# Editing a nanobody against phosphoglycolate phosphatase

Phosphoglycolate phosphatase from Spirochaetota begins with a short strand that runs into a loop, close to a helix from the other end of the chain. This surface offers a binder both backbone groups for hydrogen bonding and side chains to rest against. Here a 126-residue nanobody covers it. All structures and binding effects below are computed, and none has been tested experimentally.

Target sequence: MRIYRIPQKTRTIIFDIDGTLYTDKLYVFEQVDAQVRHFAHIRGISEQAARHMIAGYRKTWSASHGGKKISLGNTFAAFGIPIETSVKWREMLLAPEHYLHPDPLLQQTISTLKERFALICVTNNPVAAARRTLAAIGADTLLPDIIGLDTCGKSKPAKEVLELAAERTATPFSQCLSVGDRYDIDVALPLELGMGGIVVSGVEEVYQLPELLCPRHIAPGT

Starting nanobody: AVQLQASGGGFVQPGGSLRLSCAASGFTVSDYMMGWFRQAPGKEREFVSAILNDLTNTYYADSVKGRFTISRDNSKNTVYLQMNSLRAEDTATYYCARIDEIRLSSGGLSVTADVWGQGTQVTVSS

Backbone model:
Amino acid sequence: MRIYRIPQKTRTIIFDIDGTLYTDKLYVFEQVDAQVRHFAHIRGISEQAARHMIAGYRKTWSASHGGKKISLGNTFAAFGIPIETSVKWREMLLAPEHYLHPDPLLQQTISTLKERFALICVTNNPVAAARRTLAAIGADTLLPDIIGLDTCGKSKPAKEVLELAAERTATPFSQCLSVGDRYDIDVALPLELGMGGIVVSGVEEVYQLPELLCPRHIAPGT
Amino acid sequence: AVQLQASGGGFVQPGGSLRLSCAASGFTVSDYMMGWFRQAPGKEREFVSAILNDLTNTYYADSVKGRFTISRDNSKNTVYLQMNSLRAEDTATYYCARIDEIRLSSGGLSVTADVWGQGTQVTVSS
Repeated sequence: MRIYRIPQKTRTIIFDIDGTLYTDKLYVFEQVDAQVRHFAHIRGISEQAARHMIAGYRKTWSASHGGKKISLGNTFAAFGIPIETSVKWREMLLAPEHYLHPDPLLQQTISTLKERFALICVTNNPVAAARRTLAAIGADTLLPDIIGLDTCGKSKPAKEVLELAAERTATPFSQCLSVGDRYDIDVALPLELGMGGIVVSGVEEVYQLPELLCPRHIAPGT
Repeated sequence: AVQLQASGGGFVQPGGSLRLSCAASGFTVSDYMMGWFRQAPGKEREFVSAILNDLTNTYYADSVKGRFTISRDNSKNTVYLQMNSLRAEDTATYYCARIDEIRLSSGGLSVTADVWGQGTQVTVSS
């Protein structure tokens, strides 16, 4: 767990979903690979050829942009696939219930955090796909607020997404804590905007957040 | 100008106690994670203790656990290090710092700082 800042008066936690609220290597791989296989079908090329094309473009792009990473959707756009089209591929192709299972420890963690904080999810997936993922881990009723790719038409990192999260929770940036698995996507911009930030390596570190954020005894005078 | 001023060092016998103070100016200590580091002659600077901006979460190097206590007084914009049961190996220059990252893992604790105070000398000798 990498702690950058915890606001003294945290009111809202902004959660990433994929790689944060669950940790499943097969599903993380499948989310990318299913779309690449579909791209191969559309182009009439082998799946191996499509994997090489996509990986090669992303590597070259990163080298010419200071090591930054391009999204899969923007990669497909460079090959003539509109963003709106590849967003629909995620809704059509992804089946989180085949990889993910209800997580009672996560459900208890989220229930405990909800006693003290407003919780909202911010994801680079469409809202429908994200809600299906939350349902597969048993957390959809616990985390009803989702800002997805199709909410603002913006991917993280984007100020507009964070402004909407703060607005929906009626919370100033200085009282928001962003929690995700990637510094450059989930935490760097929140810190720049005056939010808190924590990077987790997986859901096991999310289980530790109540102990970190919800002390058993309130210190005298705040 | 962001500044950290450490004080309270001195000469002490083994088993004795000292309290170090770190007064901050140019920023509010309650908005940041704060900590103490030390450097003995001929050695690299090492982590001693950290306190998160929530006043309750604290971290210590294994060598000082149970003997040292970090605390903060937000009304004085000041961080403290209470050092008890001092040993000769605690002899070092002690630095307070503003912390920008704490890494917690099963393999240990790693702490990075972005602002450093001038040191205060602690000497533990019979």

Residues are numbered sequentially along each chain, without an antibody numbering scheme. In the starting model, the nanobody's third binding loop, CDR3, lies along the target's strand, while CDR1 also touches the strand and CDR2 reaches the loop and helix. Each design edits the best nanobody so far, called the reference, and is compared with it.

## Design 1: Ile102 to Trp

Q: Is the nanobody predicted to bind better with Ile102 to Trp?

A: No, far worse. Ile102, in CDR3, makes a backbone-to-backbone hydrogen bond with target Ile3. With tryptophan, the nanobody cannot be placed reliably. The large ring may not fit where the two backbones need to meet.

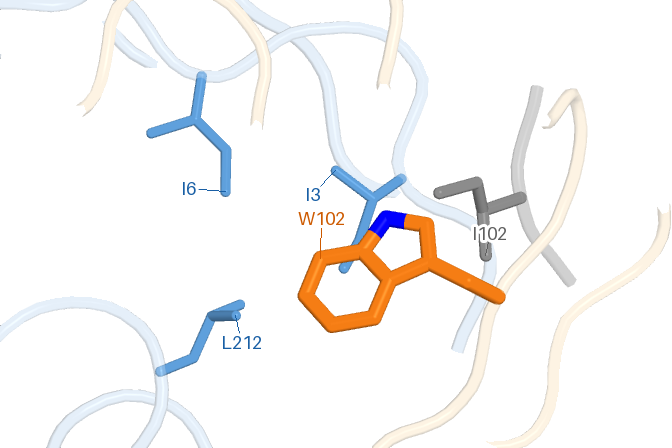
Ile102 to Trp beside target Ile3, Ile6 and Leu212, with the old side chain gray, the new one orange and target residues blue. These views use one predicted model apiece and draw its polar contacts as dashes; the text follows the consensus of the predictions, so the two can differ.

## Design 2: Ile102 to Leu

Q: Would Ile102 to Leu leave the nanobody binding any differently from the reference?

A: Yes, more strongly in the prediction, and this becomes the reference. Leucine keeps the backbone bond to target Ile3. Over in CDR2, Asp54 gains a hydrogen bond and packing with target Gln8, Leu55 meets target Pro215, and Asn53 loses its bond to the backbone of target Ile6. Moving the side chain's branch away from the backbone may let the nanobody settle differently.

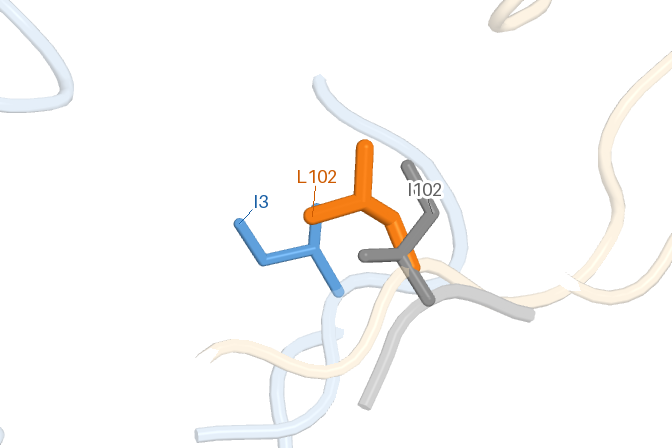
Ile102 to Leu beside target Ile3.

## Design 3: Asp54 to Ser

Q: True or false: Asp54 to Ser would boost affinity for the target.

A: False; predicted affinity goes down. Asp54 lies against target Gln8 and hydrogen-bonds to it, whereas serine finds no lasting partner, perhaps because it is too short. The nanobody's Asn53 gains packing against target Ile6, apparently too little to compensate.

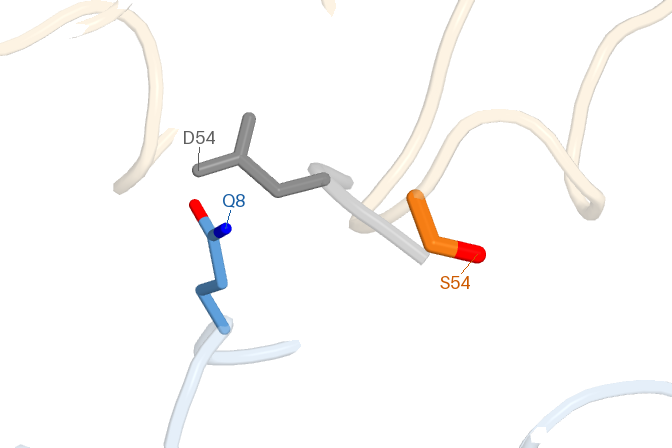
Asp54 to Ser beside target Gln8.

## Design 4: Asn53 to Tyr and Leu55 to Val

Q: What is the verdict on Asn53 to Tyr with Leu55 to Val: a help, a hindrance, or neither?

A: A large hindrance to predicted binding. In the reference's CDR2, Asn53 grazes target Ile6 and Leu55 rests on target Pro215. The edited nanobody has no trustworthy placement, and this pair alone cannot show which edit is responsible.

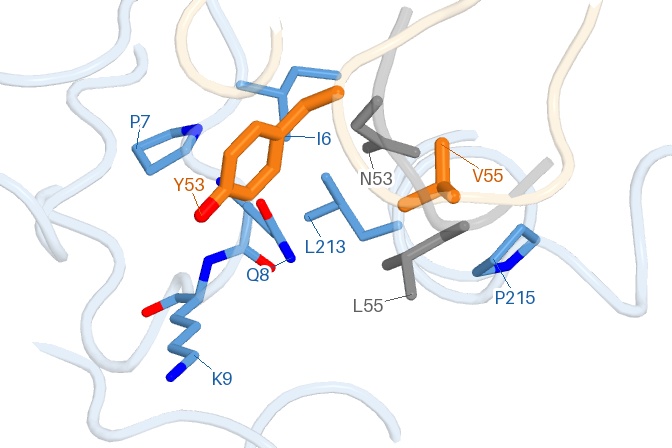
Asn53 to Tyr and Leu55 to Val, overlaid on the reference pose, with target Ile6, Pro7, Gln8, Lys9, Leu213 and Pro215.

## Design 5: Asn53 to Phe

Q: Does modelled binding improve with Asn53 to Phe?

A: No, it is far worse. Asn53 only brushes target Ile6, yet replacing it alone leaves the binding arrangement uncertain. A light contact need not mean spare room: this spot beside the target's loop probably suits a small polar group better than an aromatic ring.

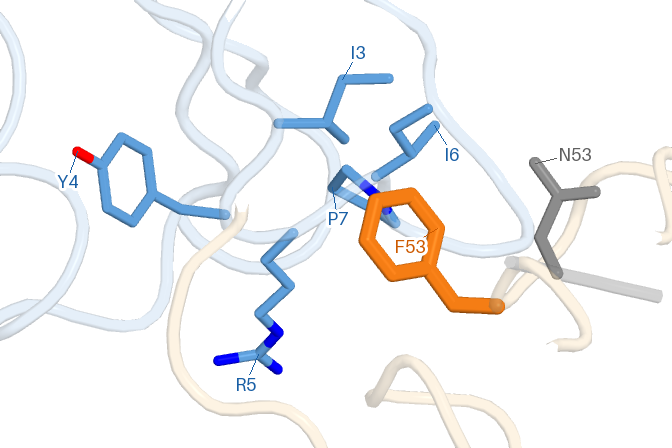
Asn53 to Phe, overlaid on the reference pose, with target Ile3 through Pro7.

## Design 6: Tyr59 to Glu and Glu101 to Lys

Q: Would Tyr59 to Glu with Glu101 to Lys change how tightly the nanobody binds?

A: Yes, it is expected to bind far more weakly. Tyr59 in CDR2 skims target Leu212, while Glu101 in CDR3 packs against target Tyr4 and hydrogen-bonds to it. No dependable pose emerges after the edits. Lysine would bring positive charge near target Arg2, a plausible cost, but either edit could contribute.

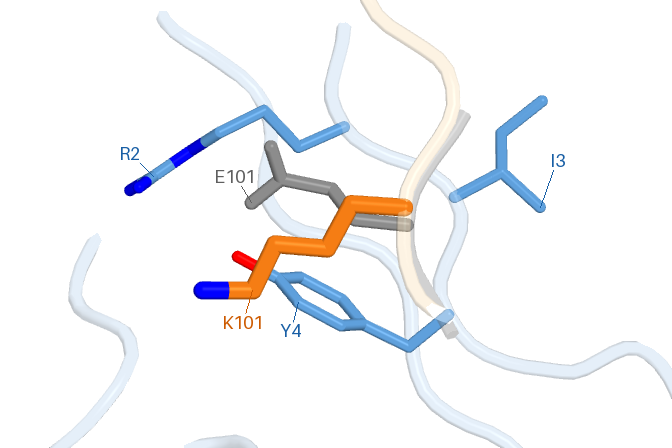
Glu101 to Lys, overlaid on the reference pose, with target Arg2, Ile3 and Tyr4.

## Design 7: Ser106 to Gly and Val111 to Ala

Q: True or false: Ser106 to Gly with Val111 to Ala would raise affinity.

A: True, computed affinity goes up, and both edits join the reference. Neither CDR3 position holds a stable contact with the target, before or after. Elsewhere, Asn53 regains its bond to the backbone of target Ile6 and Leu104 packs against target Ile3, while Ser30 loses a hydrogen bond to target Gln8. Smaller residues may help indirectly by letting CDR3 adjust, though their separate effects are unknown.

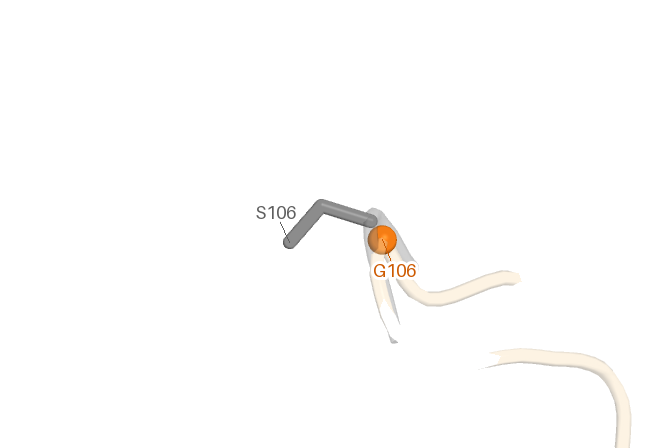
Ser106 to Gly, with no target residue near enough to draw.

## Design 8: Asp31 to Ser

Q: Is Asp31 to Ser a help, a hindrance, or neither for binding?

A: A major hindrance, according to the prediction. Either residue at this CDR1 position makes only glancing contact with target Arg5, and elsewhere Leu102 loses its packing against target Ile3. The contacts do not explain so large a drop, though losing a negative charge near the arginine may matter.

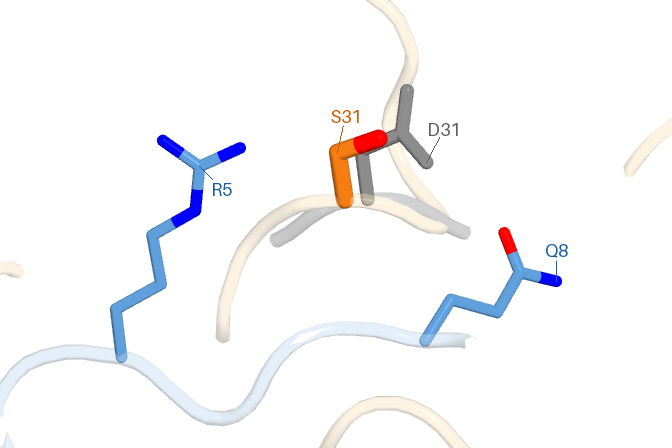
Asp31 to Ser beside target Arg5 and Gln8.

## Design 9: Met33 to Val

Q: Does the nanobody bind better with Met33 to Val?

A: No, predicted binding is far worse. Met33 reaches from CDR1 to lie against target Ile3 and Tyr4, and with valine the model finds no convincing fit. Both residues are hydrophobic, so methionine's length and flexibility are probably what count.

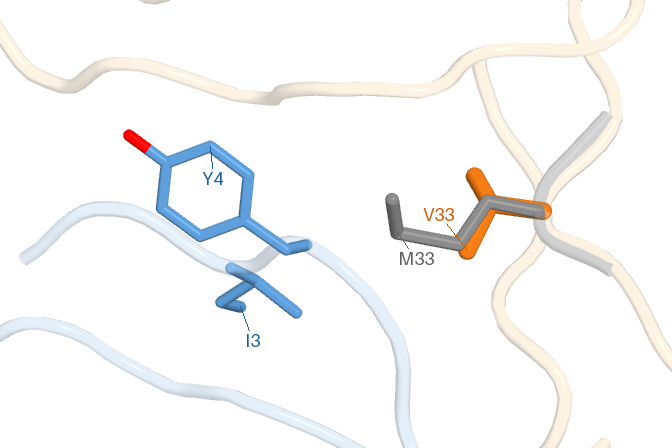
Met33 to Val, overlaid on the reference pose, with target Ile3 and Tyr4.

## Design 10: Asn53 to Phe and Leu55 to Asp

Q: Would Asn53 to Phe with Leu55 to Asp make the nanobody bind any differently?

A: Yes, far more weakly in the model. Asn53 now packs against target Ile6 and bonds to its backbone, while Leu55 has no consistent contact. The edited nanobody's position is unresolved. Phenylalanine cannot make that side-chain hydrogen bond and is costly alone in design 5, making it the likelier cause.

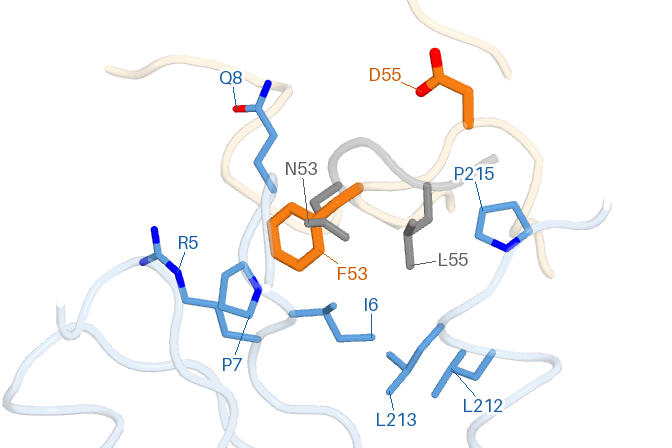
Asn53 to Phe and Leu55 to Asp, overlaid on the reference pose, with target Arg5 through Gln8, Leu212, Leu213 and Pro215.

## Design 11: Tyr59 to Phe and Arg103 to Leu

Q: True or false: Tyr59 to Phe with Arg103 to Leu would increase affinity.

A: False; predicted affinity falls sharply. Position 59 still grazes target Leu212, and the nanobody's Asn57 gains packing there. In CDR3, leucine keeps Arg103's packing against target Arg2 while removing a positive charge from beside another. That looks favorable, so the contacts leave this result unexplained.

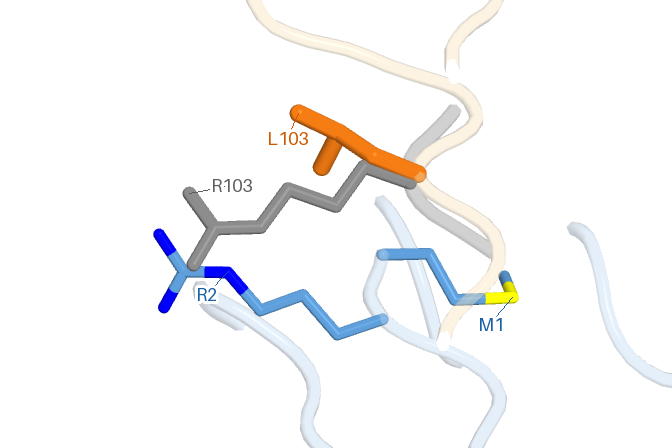
Arg103 to Leu beside target Met1 and Arg2.

## Design 12: Leu55 to Asp and Leu102 to Ile

Q: How do Leu55 to Asp and Leu102 to Ile rate together: a help, a hindrance, or neither?

A: A hindrance to computed binding. Position 55 has no lasting contact either way. Isoleucine at 102 keeps the backbone bond to target Ile3 but loses leucine's packing against it. This agrees with design 2's preference for leucine, although the aspartate may also contribute.

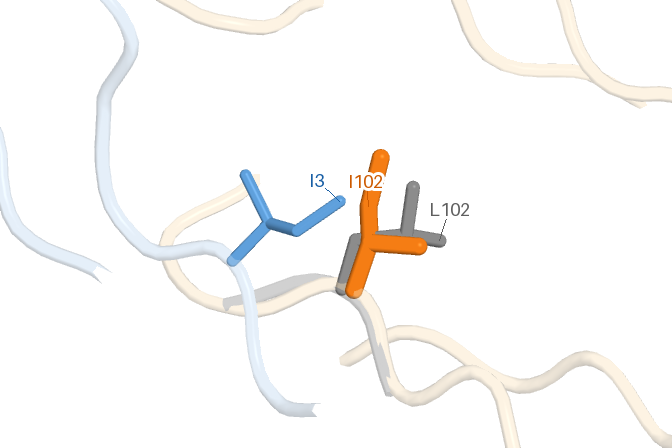
Leu102 to Ile beside target Ile3.

## Design 13: Glu101 to Tyr

Q: Is binding expected to be better with Glu101 to Tyr?

A: No, far worse. Tyrosine lies against target Arg2 and Tyr4, but glutamate's hydrogen bond to that Tyr4 is gone. Packing seems a poor substitute for a negatively charged hydrogen-bond acceptor, a reading that also fits the lysine in design 6.

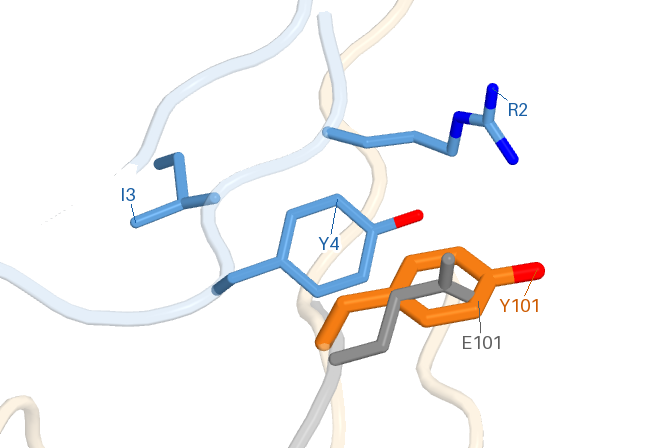
Glu101 to Tyr beside target Arg2, Ile3 and Tyr4.

## Design 14: Leu102 to Gln

Q: Would the nanobody bind any differently from the reference with Leu102 to Gln?

A: Yes, it is predicted to bind more weakly. Leucine's packing and backbone bond with target Ile3 disappear, and in a different pose glutamine touches and hydrogen-bonds to target Arg182. A polar side chain may be less at home beside the strand's hydrophobic isoleucine.

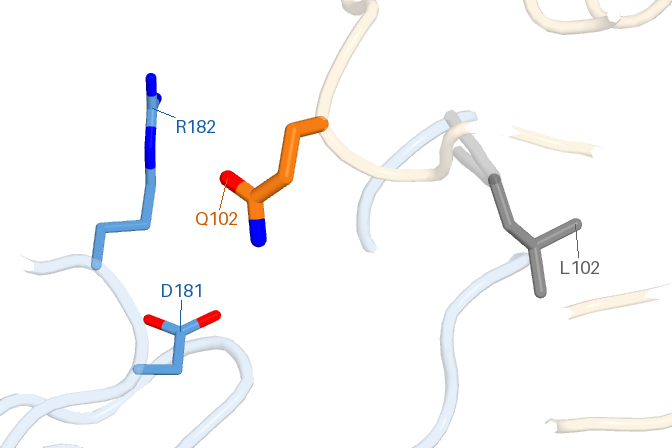
Leu102 to Gln, with the reference nanobody overlaid on the new pose, beside target Asp181 and Arg182.

## Design 15: Asp100 to Phe

Q: True or false: Asp100 to Phe would boost affinity.

A: True, predicted affinity goes up, and the edit is kept. Asp100 in CDR3 only brushes target Ile3 and Tyr4, whereas phenylalanine settles against target Tyr4 and Tyr183. Contact among these aromatic residues plausibly outweighs the packing that Leu102 loses against target Ile3.

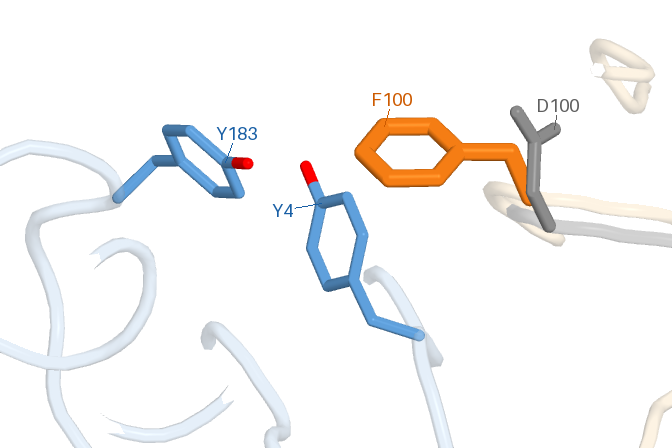
Asp100 to Phe beside target Tyr4 and Tyr183.

## What this target wants from a binder

Design 15 is the best overall, with far better predicted binding than the start and a confidently modelled interface. It carries Asp100 to Phe, Ile102 to Leu, Ser106 to Gly and Val111 to Ala.

Final nanobody: AVQLQASGGGFVQPGGSLRLSCAASGFTVSDYMMGWFRQAPGKEREFVSAILNDLTNTYYADSVKGRFTISRDNSKNTVYLQMNSLRAEDTATYYCARIFELRLSGGGLSATADVWGQGTQVTVSS

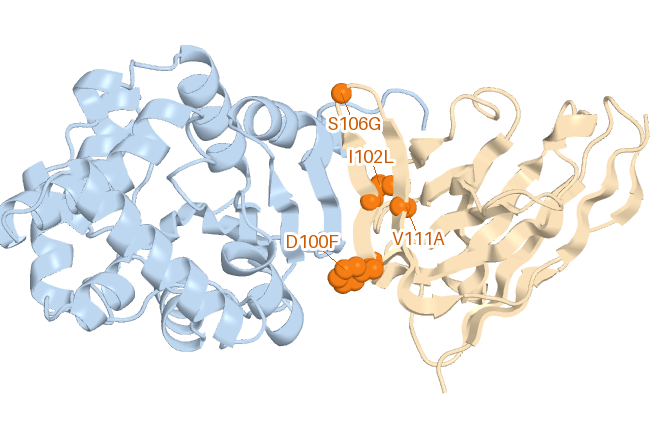
The whole final complex, with the target pale blue, the nanobody pale orange and side chains that differ from the start as orange spheres.

The predictions favor a CDR3 that pairs with the target's first strand, through backbone bonds from Leu102 to target Ile3 and from Leu104 to target Met1. Alongside, they favor an aromatic ring at 100 against target Tyr4 and Tyr183, glutamate at 101 to hydrogen-bond with target Tyr4, and a long hydrophobic methionine at 33. In CDR2, Asn53 and Asn57 bond to the backbones of target Ile6 and Leu212, respectively. Aspartate beats serine at nanobody positions 31 and 54, and the small Gly106 and Ala111 are favored as a pair.

The predictions argue against aromatic rings at nanobody position 53, valine at 33, tyrosine at 101, and tryptophan or glutamine at 102, where leucine also beats isoleucine. They give no support for replacing Arg103 despite its like-charged neighbor, target Arg2, although that edit appears only in combination with another.